# Side-chain substitutions in a minibinder for adenylate kinase

The target is bacterial adenylate kinase.

Target sequence: MLYLIGGSSRSGKTTTAKRMLAETKIPYFSLDYLMMGIANGVPEMDINPTDGDFKNGQRLWKIINPLMTAMVENKIDYIIEGVQLIPSHVSQFEQYYLGNVKTCFIGIAEINIENNIDKMKFHSSMTENDGLRNLDHFQIKSELERIKTDSIRIKEECQKYNLQYFESSLNFNETIETIIAYLT

Starting binder: MKKNEEKFEQALAKLEEALLPAFKAQVERQSSSNGSSSSEQQIKQFKQLLKILRKVLKKILKKKKQ

The predicted pose of the binder on its target:
Amino acid sequence: MLYLIGGSSRSGKTTTAKRMLAETKIPYFSLDYLMMGIANGVPEMDINPTDGDFKNGQRLWKIINPLMTAMVENKIDYIIEGVQLIPSHVSQFEQYYLGNVKTCFIGIAEINIENNIDKMKFHSSMTENDGLRNLDHFQIKSELERIKTDSIRIKEECQKYNLQYFESSLNFNETIETIIAYLT
Amino acid sequence: MKKNEEKFEQALAKLEEALLPAFKAQVERQSSSNGSSSSEQQIKQFKQLLKILRKVLKKILKKKKQ
Repeated sequence: MLYLIGGSSRSGKTTTAKRMLAETKIPYFSLDYLMMGIANGVPEMDINPTDGDFKNGQRLWKIINPLMTAMVENKIDYIIEGVQLIPSHVSQFEQYYLGNVKTCFIGIAEINIENNIDKMKFHSSMTENDGLRNLDHFQIKSELERIKTDSIRIKEECQKYNLQYFESSLNFNETIETIIAYLT
Repeated sequence: MKKNEEKFEQALAKLEEALLPAFKAQVERQSSSNGSSSSEQQIKQFKQLLKILRKVLKKILKKKKQ
């Protein structure tokens, strides 16, 4: 079984993948590491990590699609998570391998930005590798606005392509439990 | 050509250099068992993923030649 966990930044993809690993012993792979590895090691592929998640997802699909194809056809159980999973690509892949792939997307389309700036600032100060660690109030607000916009688009595309979307902005821990029950 | 193969192998070496240490750190953080068969199994599955990725990249770079 191949598990695909897409969604926006900071929505709970990695948290879900870690919980699934702990419960099922199935390993997970972050597409962020693939993107960075290709950007640094294979410049001919024209991957720029700063070009935005959707554009990078479009460019990486020519690598991600045959990677996932080989995993499904060789019956390798794996969890793949990343902002680089695009709903239209994933829908097409899931239909082709029906019954061998389980997929969801996670977002924060309903986040109240003002109520969450201080929470995000506190959380990032506690996390060594958090990209928000050194950002001021306005920079954090701008980042949350970008993530909210991405989440709204992902939600709409999931509706369009009949993919499962989960909103994690309201009851995060309960939503993660629901997602795990849905995928397992 | 040997030049293209050398560039390809350098690219794969850089990719492995980026991916393998990060994955090992991830697995060690999840498993406090230290040498348990669970951690070794997950590392084995990740090496299978890297092997598949190598084959995928070889095919893509070969098509660009044509």

All structures and binding outcomes described here are computed predictions, not laboratory measurements.

## A22Q, Q42K and L49K

The mutant combining A22Q, Q42K and L49K comes out far behind the starting binder in the prediction. Originally, binder A22 in helix 1 rests against target Y33, while in helix 2, Q42 meets target P27 and L49 meets target F29 and Y78. The mutant cannot be placed reliably on the target. Burying a charged lysine against aromatic rings is a plausible cause, though any of the substitutions could contribute.

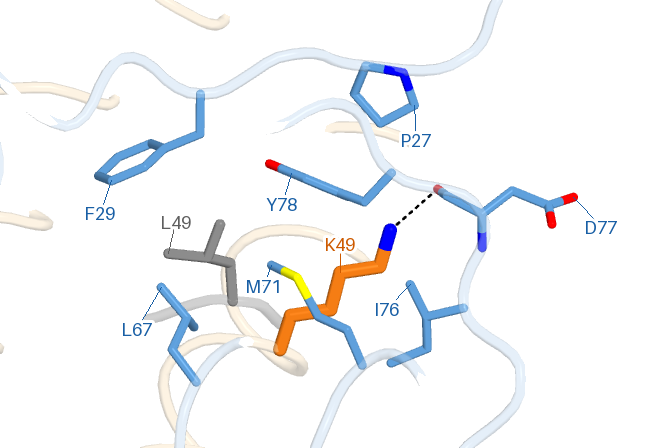
L49K near target F29, M71 and Y78, with the old side chain gray, the new one orange and target residues blue. Here and below, any dashes link polar atoms that lie close in one sampled model; the text follows the consensus of the predictions, so the two can differ.

## K14V

With K14V alone, predicted affinity decreases. The lysine in helix 1 lies against target G41, whereas valine makes no lasting contact. Its short, branched side chain probably cannot span the gap.

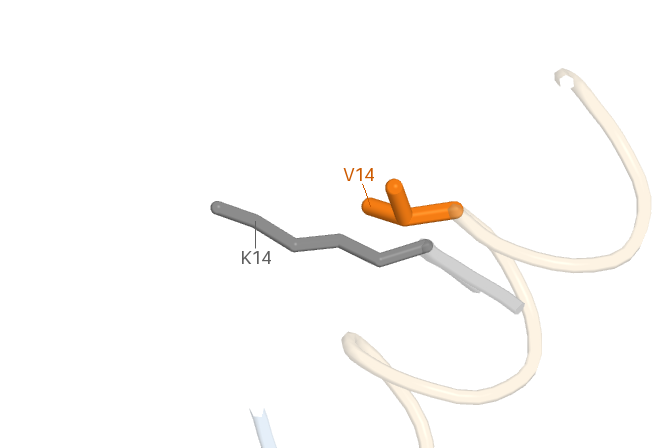
K14V, with the old binder superimposed on the new pose and no target residue near enough to draw.

## A11G, L49F and I52V

Together, A11G, L49F and I52V fall behind the starting binder in the prediction. Binder A11 originally touches target V42, L49 touches target F29 and Y78, and I52 touches target L67 and A70. No dependable pose emerges to explain the loss. Glycine may destabilize helix 1, or the resized side chains may fit poorly along helix 2.

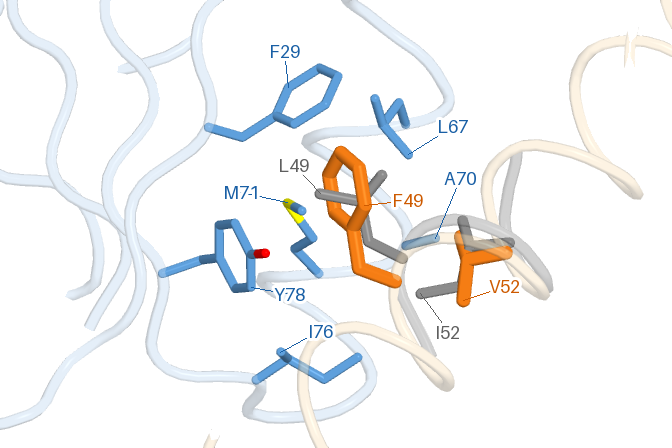
L49F and I52V beside target F29, L67, A70 and Y78.

## A22L, Q26R and L53V

Predicted affinity drops sharply with A22L, Q26R and L53V. The original residues contact target Y33, Y28 and L34, respectively. The mutant's placement is uncertain, so the contacts cannot show which substitution does the damage.

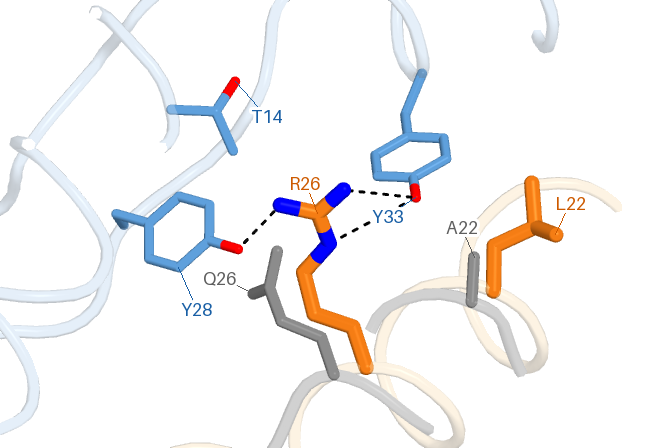
Q26R and A22L with target T14, Y28 and Y33.

## K14R and V56S

Pairing K14R with V56S lowers predicted affinity, and the starting binder remains the best design so far. There, binder K14 meets target G41, and V56 sits against I63 and P66 of a target helix. The mutant has no reliable pose. Arginine preserves the charge, while serine puts a hydroxyl against a nonpolar surface, making V56S the likelier, though unproven, cause.

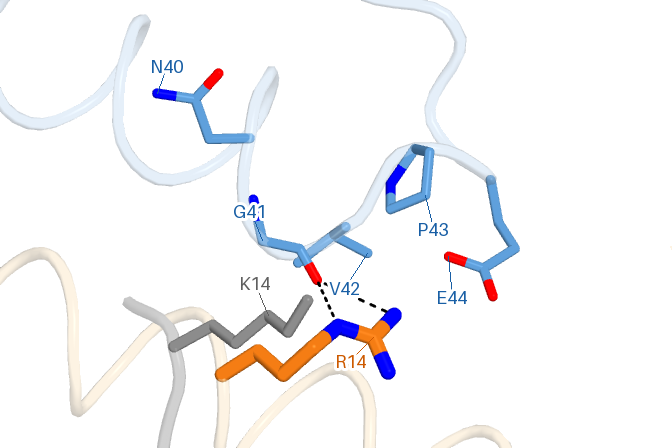
K14R near target G41, V42 and E44.

## V56I

V56I leaves predicted affinity essentially unchanged and is not kept. Isoleucine preserves the contacts with target I63 and P66 and also reaches L67. The site seems to accommodate an extra carbon without rewarding it.

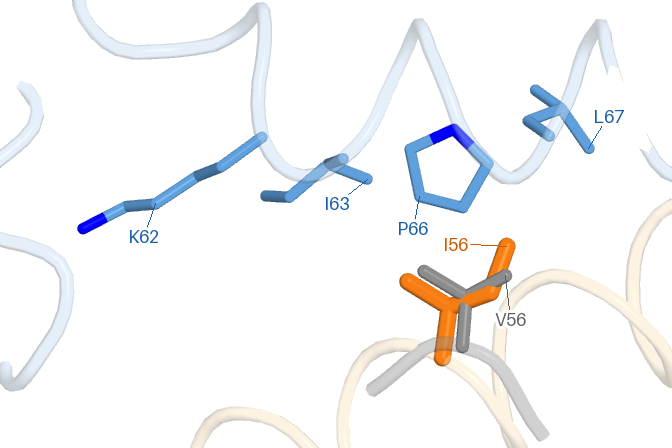
V56I against target I63, P66 and L67.

## A22H

A22H comes out far ahead in the prediction and becomes the best design so far. Alanine touches only target Y33. Histidine keeps that contact, extends to target Y28 and F29, and forms a hydrogen bond with the Y28 backbone.

Its ring probably suits this site because it can both pack among aromatic side chains and pair with an exposed backbone group of the target strand. Since nothing else changes, the gain belongs to this substitution.

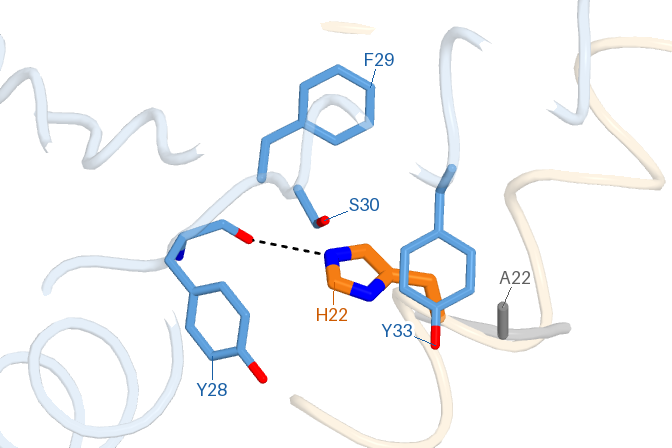
A22H among target Y28, F29, S30 and Y33.

## Q26I, Q30A and S33Y

Added to the A22H design, Q26I, Q30A and S33Y come out about level in the prediction and are set aside. Binder I26 still touches target Y28 but cannot make glutamine's hydrogen bond to its backbone, and binder A30 only grazes target L21. Binder H22 and Q45 also lose hydrogen bonds to the target backbone.

In exchange, the new tyrosine lies against target L21 and A22, and binder N34 bonds to the backbone of target A22. The gains and losses appear to cancel.

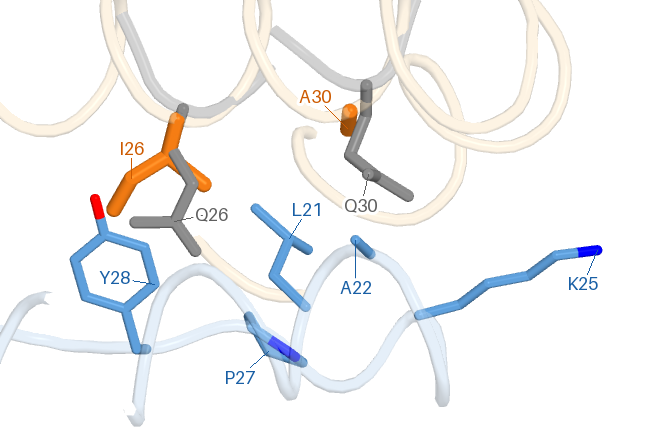
Q26I and Q30A near target L21, K25 and Y28.

## A11S and L61K

Predicted affinity increases with A11S and L61K, and both are carried forward. Alanine only brushes target G41 and V42, whereas serine hydrogen-bonds to the G41 backbone and rests on V42. Lysine gives up leucine's packing against target V42 and M45, making only faint contact with E44.

Meanwhile, binder F8 and L15 gain contact with target V42, and binder L57 with target M45, perhaps compensating for the missing leucine. Neither substitution can be credited alone.

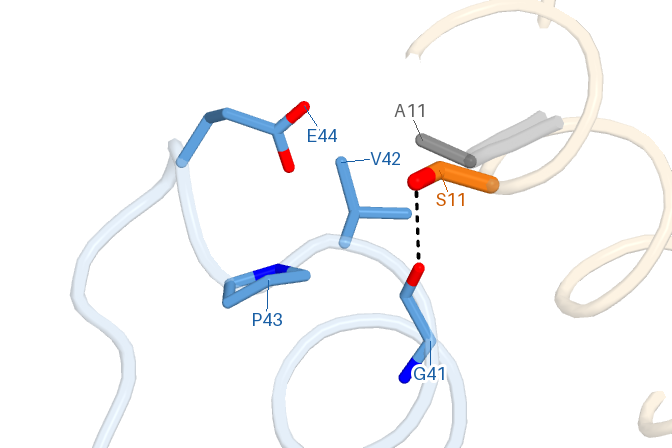
A11S beside target G41, V42, P43 and E44.

## L53F

L53F falls far behind the best design so far in the prediction. Leucine, in helix 2, nestles against target L34, but with phenylalanine no convincing pose is found. The larger, rigid ring probably does not fit this space.

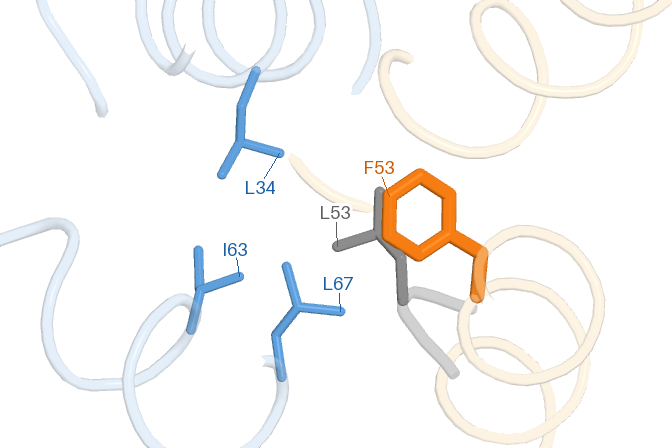
L53F near target L34, I63 and L67, with the mutant superimposed on the earlier design's pose.

## K14R, Q30V and F46Q

The combination of K14R, Q30V and F46Q comes out ahead in the prediction, and all three are retained. Lysine at binder position 14 now scarcely reaches target G41, while arginine packs against it and hydrogen-bonds to its backbone. Valine trades glutamine's hydrogen bond to target K25 for packing against target L21 and K25. Binder position 46 only skims target Y78 with either residue.

Elsewhere, binder S11 gains a hydrogen bond to target E44, and binder K61 settles against the same residue. Individual contributions remain unresolved, but arginine's acceptance here adds to the suspicion that V56S caused the earlier loss.

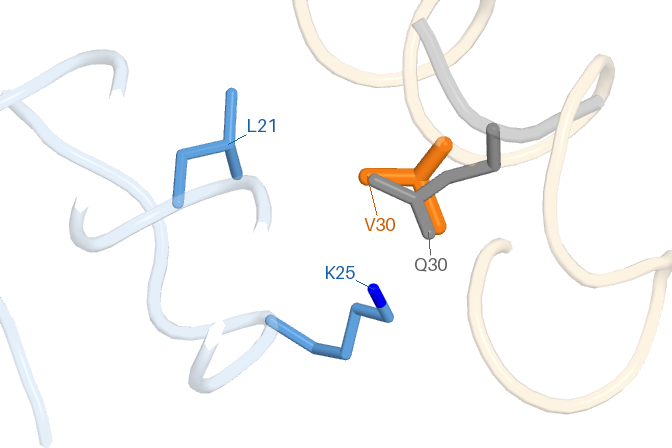
Q30V with target L21 and K25.

## K3I, I52E and K64I

K3I, I52E and K64I together decrease predicted affinity and are dropped. Binder position 3 has no stable contact either way. Glutamate at 52 keeps target A70 but loses L67, and isoleucine at 64 touches target E44 without lysine's hydrogen bond to its backbone. A charge on a nonpolar patch and the missing bond could both be costly.

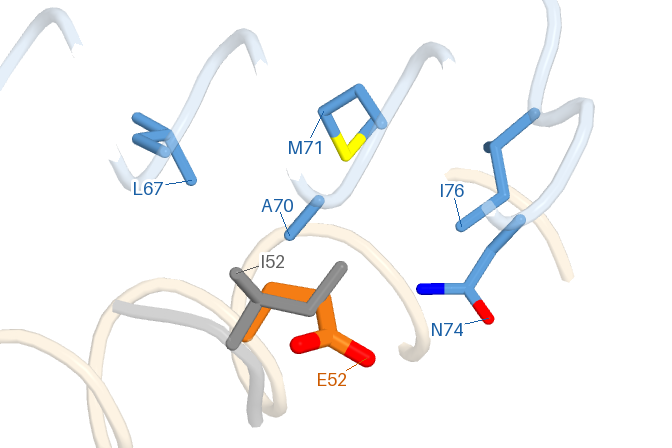
I52E near target L67, A70 and M71.

## S33I, S38E and Q42V

With S33I, S38E and Q42V, predicted affinity rises, giving a new best design so far. Neither serine engages the target consistently, but the isoleucine reaches target A22 and the glutamate lies against target K25, where opposite charges may help. The valine gives up glutamine's hydrogen bond to the K25 backbone and makes only glancing contact. The added packing plausibly outweighs that loss.

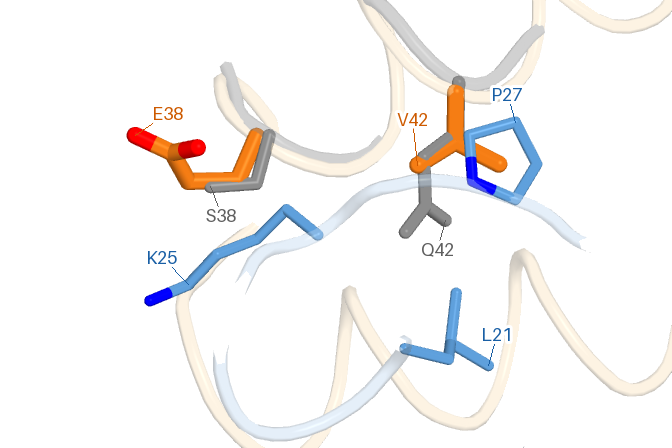
Q42V and S38E beside target L21, K25 and P27.

## V56I in the updated binder

In this background, V56I again ties in the prediction and is left out. Isoleucine adds target L67 to its contacts with I63 and P66, and binder I60 gains target K62, but binder K61 loses its packing against target E44. Extra contact need not mean higher predicted affinity.

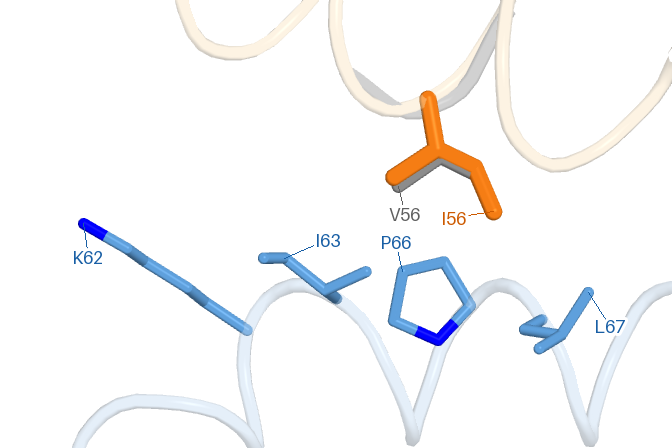
V56I with target K62, I63, P66 and L67.

## F8N, L49W and I52M

The mutant carrying F8N, L49W and I52M comes out behind in the prediction and is discarded. Tryptophan adds target L67 to leucine's contacts, while methionine leaves L67 and spreads from target A70 to M71, N74 and I76. Asparagine, however, loses nearly all of phenylalanine's packing against target V42, E44 and M45, and binder H22 loses its hydrogen bond to target Y28. These losses may outweigh whatever the new contacts provide.

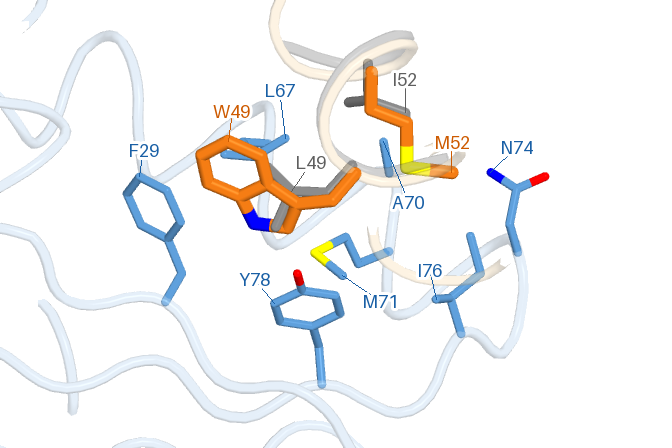
L49W and I52M among target F29, L67, M71, I76 and Y78.

## The resulting design

The best design overall carries A11S, K14R, A22H, Q30V, S33I, S38E, Q42V, F46Q and L61K. It comes out far ahead of the starting binder in the prediction, with a confidently modelled interface.

Final binder: MKKNEEKFEQSLARLEEALLPHFKAQVERVSSINGSSESEQVIKQQKQLLKILRKVLKKIKKKKKQ

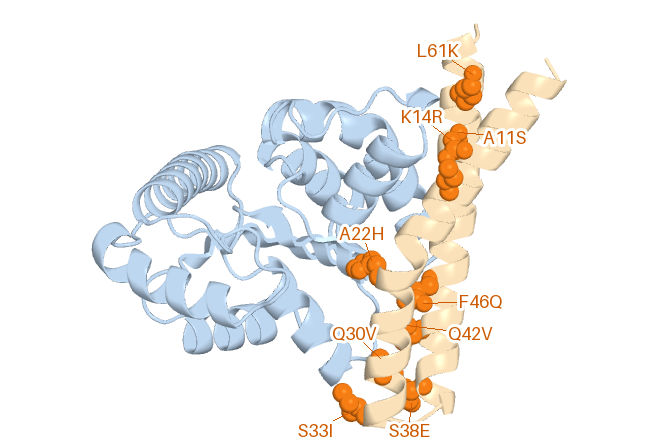
The final complex, with the target pale blue, the binder pale orange and substituted side chains as orange spheres.

## What the target wants from a binder

The predictions favor a nonpolar core of moderately sized side chains. Binder L15, L19, L49, I52, L53, V56, L57 and I60 cover a surface that includes target F29, L34, I38, I63 and L67. Position 56 accepts either valine or isoleucine.

Around this core, they favor side chains that hydrogen-bond to the target backbone. Histidine at binder position 22 has the clearest support, bonding to target Y28 and S30 in the final model. Binder R14, Q26, Q45 and K64 bond to the backbone of target G41, Y28, D77 and E44, respectively. At the margins, the favored binder has aromatic F8, small polar S11, nonpolar V30 and I33, and acidic E38, although these are tested only in combinations.

The predictions argue most directly against phenylalanine at binder position 53 and valine at 14. Combined substitutions also suggest avoiding charge at 49 or 52, aromatic bulk at 49, and small polar residues at 8 or 56.